Scientist: What is the target, and where does the binder sit?

Colleague: It is an ArpU family phage packaging/lysis transcriptional regulator from Bacillaceae, possibly just one domain. The binder, a nanobody, sits against a mostly helical surface and the C-terminal tail. All structures and outcomes here are model predictions, not experimental results.

Scientist: The target sequence is: MLSYLNKQLSKKERKSVIRYMTQYRNLDAIIRSKQMDLLPSHTVDYEEKPSQSVRNFHSEAETFAINVDEIEQYRRVKSRLDIVYDSIKPLQRTIWNESFIDGRYDVDIQVDNDISKRTYYREKNELICIVAECLGFGTN

The starting nanobody, our first working design, is: DVQLQASGGGSVQAGGSLRLSCVASQNVLSLLVMGWYRQVPGSQRERVALILRTGAMIAGSVEGRFTISRDNAKNSIYLQMNNLKPEDSAVYYCRALLNSYYWGQGTQVTVSS

Folding the sequences together gives this model.
Amino acid sequence: MLSYLNKQLSKKERKSVIRYMTQYRNLDAIIRSKQMDLLPSHTVDYEEKPSQSVRNFHSEAETFAINVDEIEQYRRVKSRLDIVYDSIKPLQRTIWNESFIDGRYDVDIQVDNDISKRTYYREKNELICIVAECLGFGTN
Amino acid sequence: DVQLQASGGGSVQAGGSLRLSCVASQNVLSLLVMGWYRQVPGSQRERVALILRTGAMIAGSVEGRFTISRDNAKNSIYLQMNNLKPEDSAVYYCRALLNSYYWGQGTQVTVSS
Repeated sequence: MLSYLNKQLSKKERKSVIRYMTQYRNLDAIIRSKQMDLLPSHTVDYEEKPSQSVRNFHSEAETFAINVDEIEQYRRVKSRLDIVYDSIKPLQRTIWNESFIDGRYDVDIQVDNDISKRTYYREKNELICIVAECLGFGTN
Repeated sequence: DVQLQASGGGSVQAGGSLRLSCVASQNVLSLLVMGWYRQVPGSQRERVALILRTGAMIAGSVEGRFTISRDNAKNSIYLQMNNLKPEDSAVYYCRALLNSYYWGQGTQVTVSS
């Protein structure tokens, strides 16, 4: 459990950080899937016709804007996580791959890598904090 | 505890350049992340640049104009700011992550047209 005084990371923010780390290897596929959901089934000129007049279209336009914002958020996260992944210590990369991505139990990772419990959780906590900082969480 | 001392602010005309410096009281290689933030009165602090053990991140609004670097011998990081614009005017803060978040004192950057 992260110390509030050391990280200023809310419970909701921490869950978001962990979710992004867990999804890391799938982010490109998630982005492509969301882009496909936005494409019309026919070719549409990017000079969008302003012929939209019904309340249902109003809801569709709001949904489209929300989906575009979400895609942009995933792209930003992917770009930042790539940089973090390449910059962290080897043990932190092992923890990212095995704990967050592969879902291995922490004790099994500790045993396989001959790592004390104290060292393992210090490095795991540092990793979460580095990712949080780079994604813009906990910055008040 | 980590103490951070930021400097290098000042007044400059649009199109000009400034270099901010931040000296840390600990070896900068032992810090997990360092970076520069900026704040206009009444707004939240905005992340400008981060530097990690290897690699760096630059905010999209200043990409191509600002560069962050580290000098291990001087225990410092720098923000090189080129082609400055009036919207870059702000108080700039150095920040470091180790066992907590540490902030330096701000240094004012003022860009006039």

Numbering is sequential along each chain, with no antibody scheme. Does R53D outperform this design?

Colleague: No, it is predicted to underperform badly. Arg53 in CDR2 hydrogen-bonds to the backbone of target Ser87, whereas the variant has no reliable pose. Aspartate is shorter and cannot donate that bond, which may contribute.

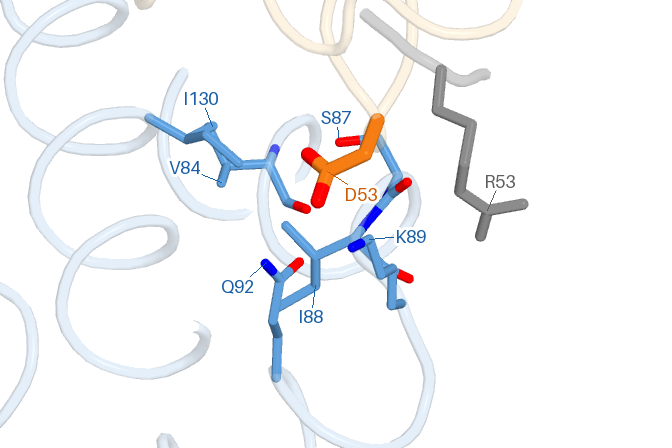
R53D is overlaid on the earlier pose near target Ser87 and Lys89, with the old side chain gray, the new one orange and target residues blue. The close-ups each come from a single predicted structure, whose polar contacts are dashed; some don't hold up in repeat predictions, and the text doesn't count them.

Scientist: I only want variants that improve binding. Does T54P+M57T+L97W qualify?

Colleague: It doesn't; predicted binding falls steeply. In CDR2, Thr54 grazes target Asp86 and Ser87, and Met57 rests on target Arg80, Ile83 and Cys134. Leu97 in CDR3 lies against target Cys129 and Ile130. The variant finds no convincing placement, and the blame cannot be divided among its mutations.

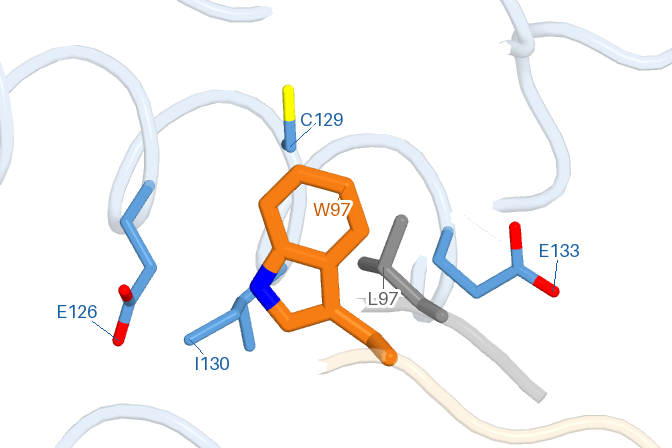
L97W is shown with target Glu126, Cys129, Ile130 and Glu133.

Scientist: Suppose I claim S100R makes a better binder. Do you agree?

Colleague: I disagree; it is predicted to be about equal. Ser100 in CDR3 brushes target Leu5 and Asn6, while arginine reaches Met1 and Tyr4. Extra contact with the target's N-terminus apparently adds little.

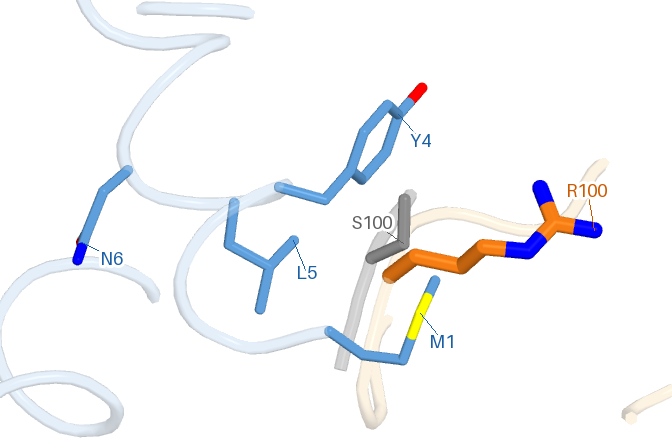
S100R is shown with target Met1, Tyr4, Leu5 and Asn6.

Scientist: Would you expect A56M to destabilise the complex?

Colleague: No, stability likely stays the same. Alanine and methionine at this CDR2 position both just skim target Ile83, so the longer side chain finds nothing more to hold.

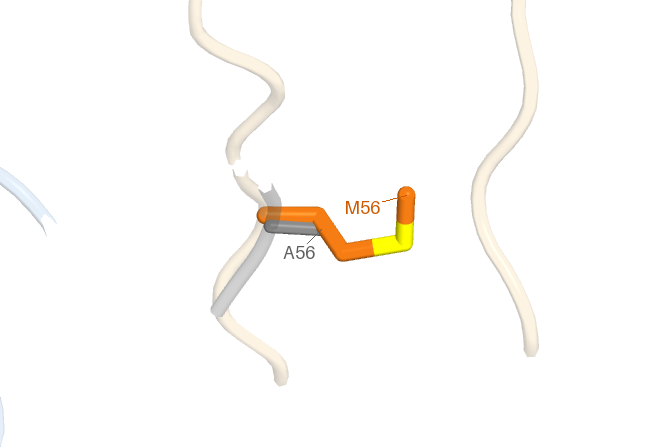
A56M is shown with no target residue near enough to draw.

Scientist: Does R95E beat the working design?

Colleague: No, it is predicted to do far worse. Arg95 in CDR3 forms a salt bridge with target Glu133 and a hydrogen bond to the Thr139 backbone. Glutamate puts a negative charge beside Glu133, and repulsion is the likely problem. The pose shifts, and framework residues Tyr37 and Arg47 also lose hydrogen bonds to that target residue.

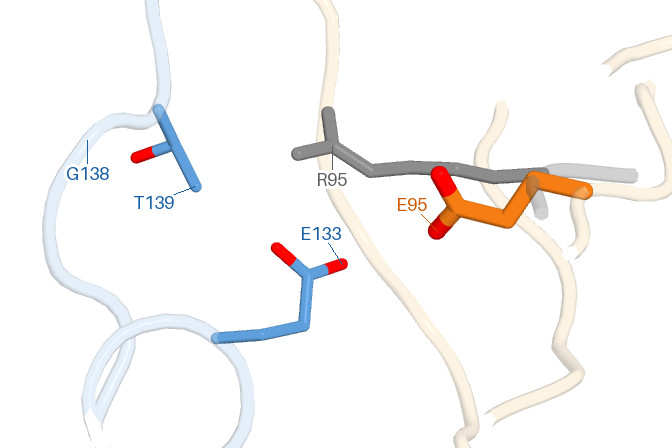
R95E is shown with target Glu133, Gly138 and Thr139.

Scientist: Does L52D count as an improvement?

Colleague: No, computed binding drops sharply. Leu52 in CDR2 nestles against target Val84, Ser87 and Cys134, but with aspartate no dependable pose emerges. Burying a charge on this largely nonpolar patch is probably costly.

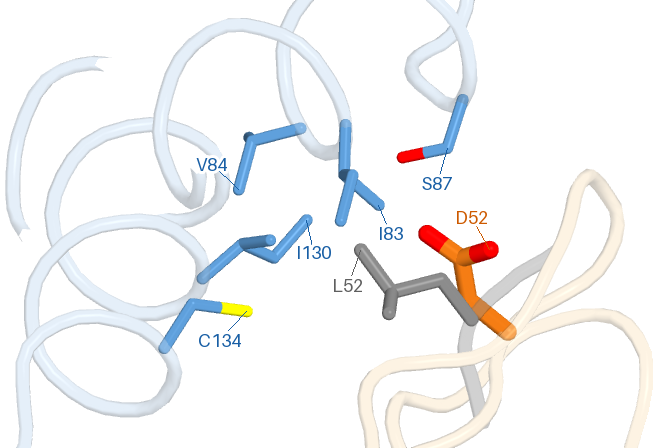
L52D is overlaid on the earlier pose with target Ile83, Val84, Ser87, Ile130 and Cys134.

Scientist: Say I claim that L32R binds better.

Colleague: I disagree; the prediction is roughly level. Leu32 in CDR1 contacts target Glu126 and Ile130. Arginine keeps both and adds a salt bridge to Glu126, but it also lies against the target's positive Lys89. Attraction and repulsion may cancel.

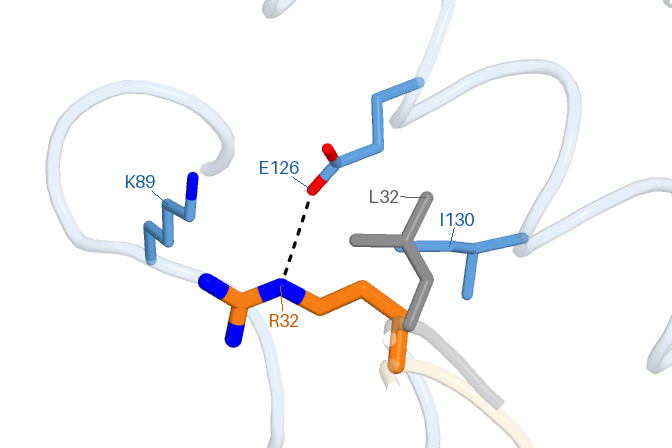
L32R is shown with target Lys89, Glu126 and Ile130.

Scientist: Would N99G destabilise the complex?

Colleague: No, it is likely stabilised, and this becomes the working design. Asn99 in CDR3 has no lasting contact, and glycine only grazes target Glu126. The pose shifts, though: binder Arg47 leaves the like-charged target Arg80, gaining a salt bridge to Glu133 and a hydrogen bond to the Gly136 backbone. Binder Leu32 trades target Glu126 for Lys89. Glycine's small size and flexibility may allow this resettling.

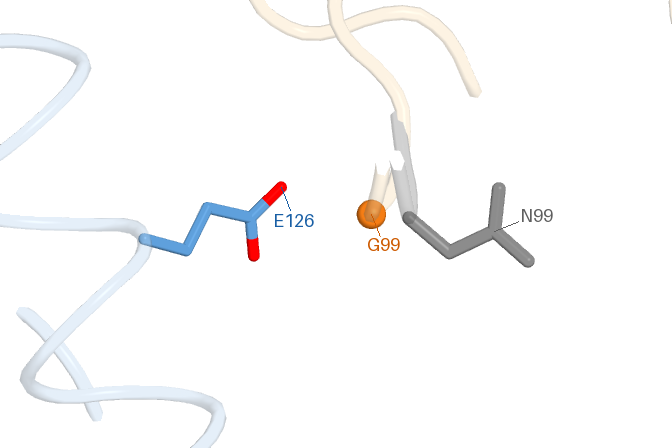
N99G is shown near target Glu126, with the old binder overlaid on the new pose.

Scientist: Does L52I outperform that design?

Colleague: No, it is predicted to underperform. Leu52 now touches target Ile83 as well as Val84, Ser87 and Cys134. Isoleucine loses Ile83, the pose moves, and binder Arg53 gives up a hydrogen bond to the backbone of target Asp86. Isoleucine is similarly greasy but branches nearer the backbone, so shape seems to matter too.

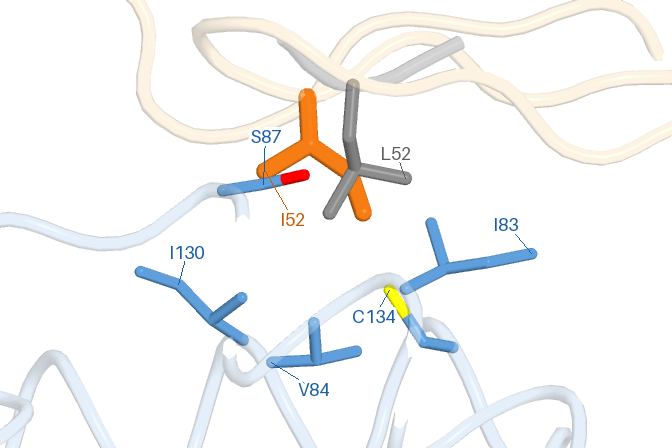
L52I is shown with target Ile83, Val84, Ser87, Ile130 and Cys134.

Scientist: Does G55D+L97I+Y101N qualify as a gain?

Colleague: It doesn't; modelled binding goes down. In CDR2, Gly55 skims target Ile83, while aspartate forms a salt bridge with Arg80. Either residue at binder position 97 contacts target Ile130. In CDR3, Tyr101 lies on target Tyr4 and Leu5, whereas asparagine hydrogen-bonds to Glu126. These new polar contacts come in a different pose, and no single mutation can be blamed.

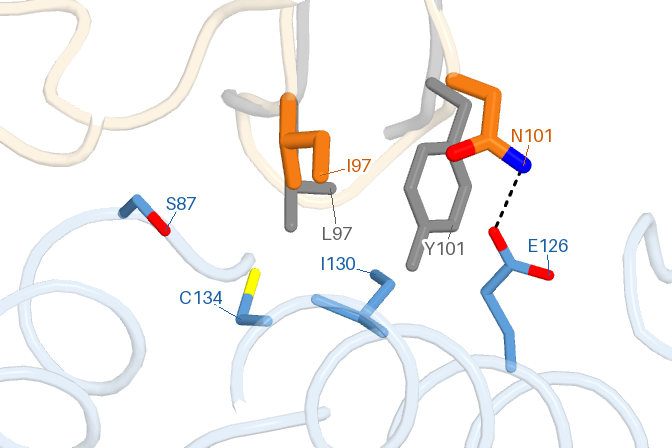
Y101N and L97I are shown with target Ser87, Glu126, Ile130 and Cys134, the old binder overlaid on the new pose.

Scientist: My next claim is that R95I binds better. Agree or disagree?

Colleague: Agree, it is predicted to bind better, and it becomes the working design. The salt bridge from binder Arg95 to target Glu133 disappears, and isoleucine makes no persistent contact. Binder Tyr37, however, now leans on target Glu133 and hydrogen-bonds to Asn140, although binder Arg47 nears the like-charged target Lys7. With Arg47 already pairing with Glu133, a second arginine may be dispensable, and a neutral replacement avoids glutamate's repulsion.

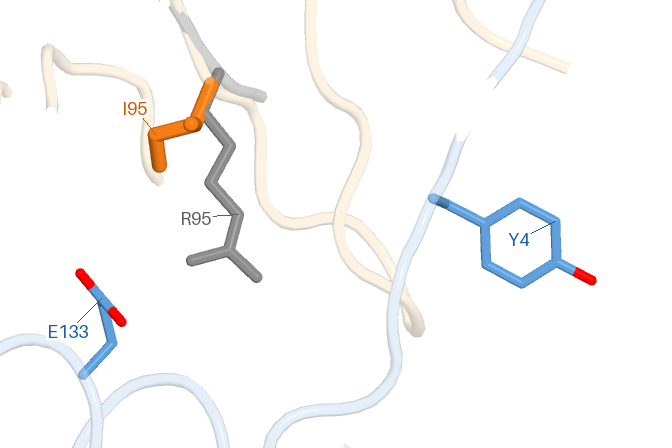
R95I is shown with target Tyr4 and Glu133.

Scientist: Would you expect R53K+T54N+S100R to destabilise the complex?

Colleague: No, it is likely stabilised, so all three are carried forward. Lys53 keeps the arginine's packing on target Ser87, losing its hydrogen bonds but also its closeness to the positive target Arg93. Asn54 hydrogen-bonds to the backbone of target Asp86, where threonine bonds to that of Ile83, and retains a backbone bond to Ser87. Ser100 rests on target Tyr4, while arginine merely brushes Leu5. Binder Leu32 and Tyr101 also gain contact with target Glu126 and Cys129, respectively. S100R alone is neutral in the starting design, which hints at the CDR2 pair without isolating either mutation.

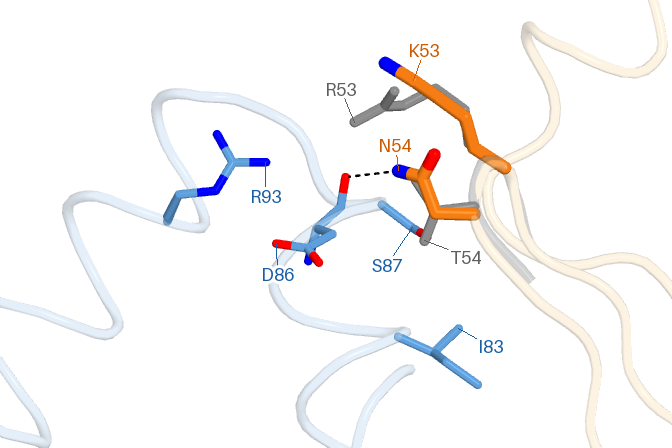
T54N and R53K are shown with target Ile83, Asp86, Ser87 and Arg93.

Scientist: Does G99K do better than the working design?

Colleague: No, it is predicted to do much worse. The binder's Gly99 backbone now hydrogen-bonds to target Glu126. Lysine loses that bond and brings a positive charge near target Arg122. The pose shifts, separating binder Ile58 from target Arg80 and binder Tyr101 from target Cys129. Both bulk and charge may be at fault.

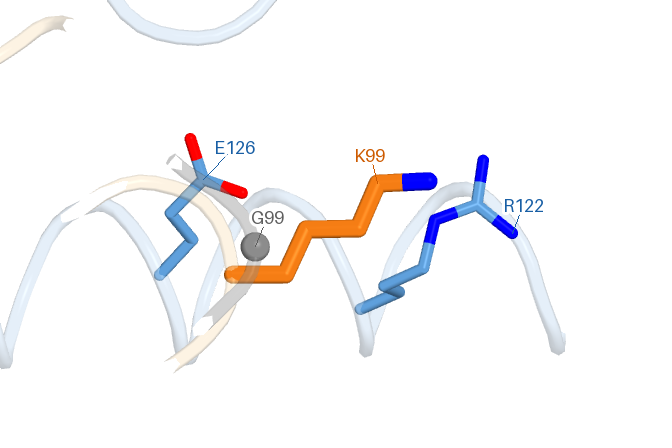
G99K is shown with target Arg122 and Glu126.

Scientist: Does L52R make the cut?

Colleague: It doesn't; predicted binding plunges. Leucine's fit against target Ile83, Val84, Ser87 and Cys134 gives way to no credible pose. Both charges fare badly here, suggesting that the patch needs a nonpolar partner.

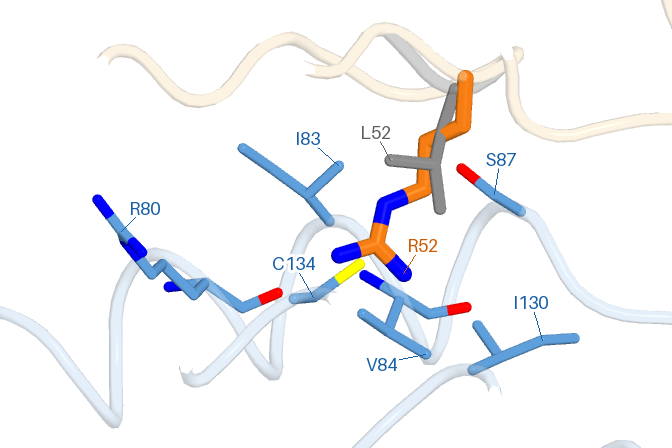
L52R is overlaid on the earlier pose with target Arg80, Ile83, Val84, Ser87 and Cys134.

Scientist: I propose that I58L is a better binder. Do you agree?

Colleague: I disagree; the two are predicted to be about equal. This CDR2 residue hydrogen-bonds to target Arg80 through its own backbone, which leucine does just as isoleucine does.

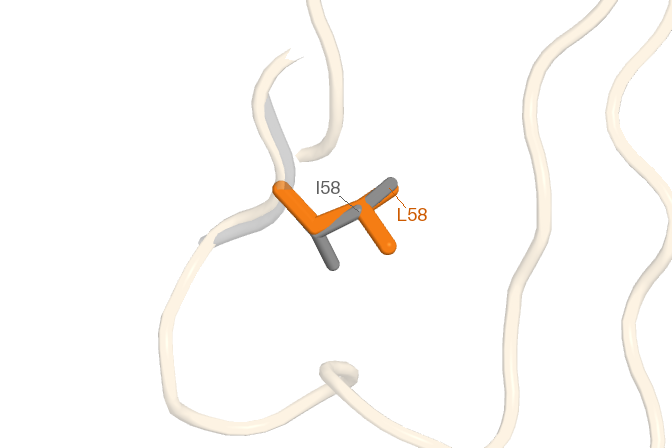
I58L is shown without target residues, none being close enough.

Scientist: Would L32N+M57W+G99Y destabilise the complex?

Colleague: Yes, it is likely destabilised severely. Asn32 keeps target Ile130 and hydrogen-bonds to Glu126, but loses leucine's contact with Lys89. Trp57 touches the same target residues as methionine. Tyr99 only grazes target Arg122 and Glu126, without glycine's backbone bond. Despite new contacts near the target's N-terminus, binder Leu50, Ile58 and Tyr101 lose their holds on target Cys134, Arg80 and Cys129. Replacing the glycine is a plausible cause, given G99K, but it is not isolated here.

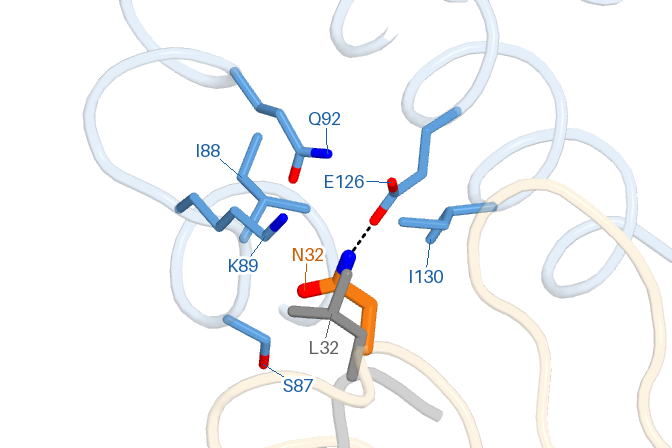
L32N is shown with target residues including Lys89, Glu126 and Ile130.

Scientist: Does G55R outperform the working design?

Colleague: No, it is predicted to fall far short. Gly55 makes only a glancing contact with target Ile83, yet arginine leaves no trustworthy pose. That contact doesn't explain the loss; the loop may need glycine's flexibility or lack room for a side chain.

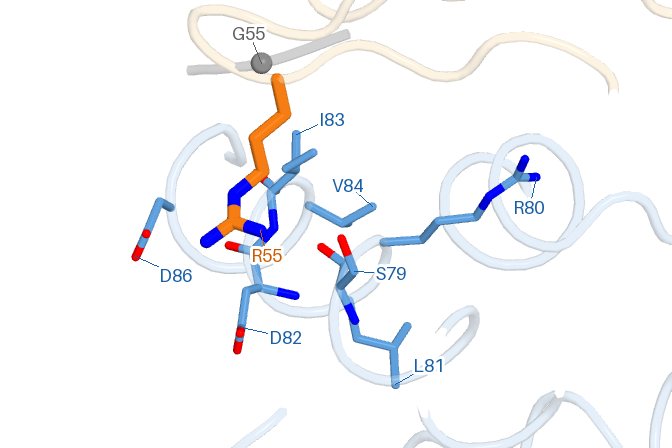
G55R is overlaid on the earlier pose with target residues including Arg80, Ile83 and Asp86.

Scientist: Does V33S qualify as an improvement?

Colleague: It doesn't; expected binding goes down. Val33 in CDR1 presses against target Ile130, which the smaller, polar serine hardly reaches. Binder Leu97 also loses target Cys129, and binder Tyr101 loses target Asn140. Valine probably helps hold this nonpolar cluster together.

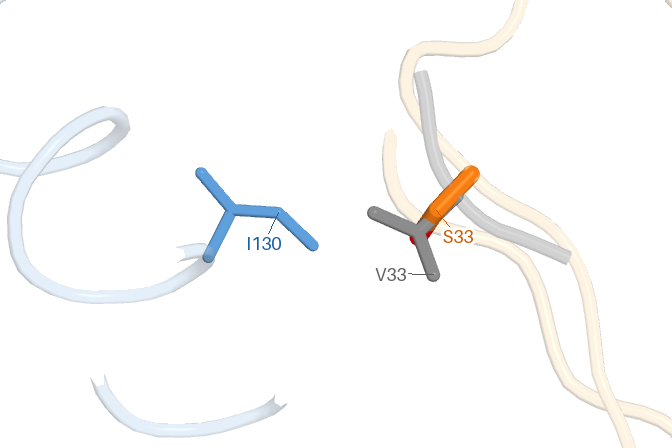
V33S is shown with target Ile130.

Scientist: Which design is best overall?

Colleague: The one carrying R53K+T54N+R95I+N99G+S100R. It is predicted to bind far better than the start, with a confidently modelled interface. Its sequence is: DVQLQASGGGSVQAGGSLRLSCVASQNVLSLLVMGWYRQVPGSQRERVALILKNGAMIAGSVEGRFTISRDNAKNSIYLQMNNLKPEDSAVYYCIALLGRYYWGQGTQVTVSS

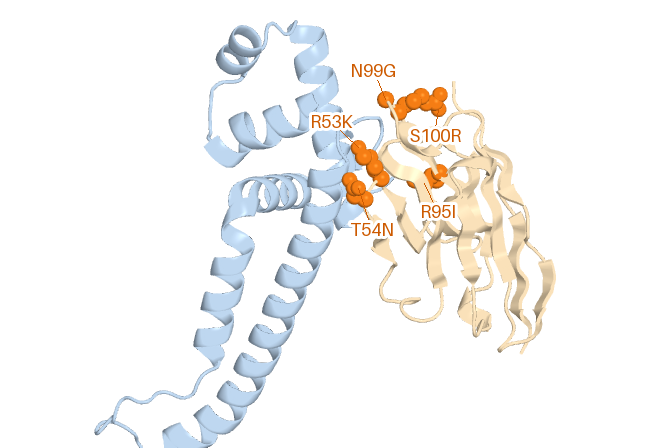
The final complex is shown with the target pale blue, the binder pale orange and side chains that differ from the start as orange spheres.

Scientist: So what does this target want from a binder?

Colleague: The predictions favor a nonpolar core. Binder Leu52 covers target Ile83, Val84, Ser87 and Cys134, flanked by Leu50 and Met57, while binder Val33, Leu32 and Leu97 gather around target Ile130. Leucine is preferred at binder position 52, and valine beats serine at 33.

Around that core, binder Tyr37, Arg47 and Tyr101 make polar contacts with target Glu133, and the first two also hydrogen-bond to the tail, though none is tested alone. On the binder, the predictions favor glycine at 55 and 99, neutral isoleucine at 95, and lysine and asparagine at 53 and 54, tested together alongside Arg100. The single mutations at 32, 56, 58 and 100 make little difference.

They argue against either charge at binder position 52, acidic residues at 53 or 95, and long, positive side chains at 55 or 99. A new salt bridge is no guarantee of better predicted binding here, and preserving the close nonpolar fit appears to matter more.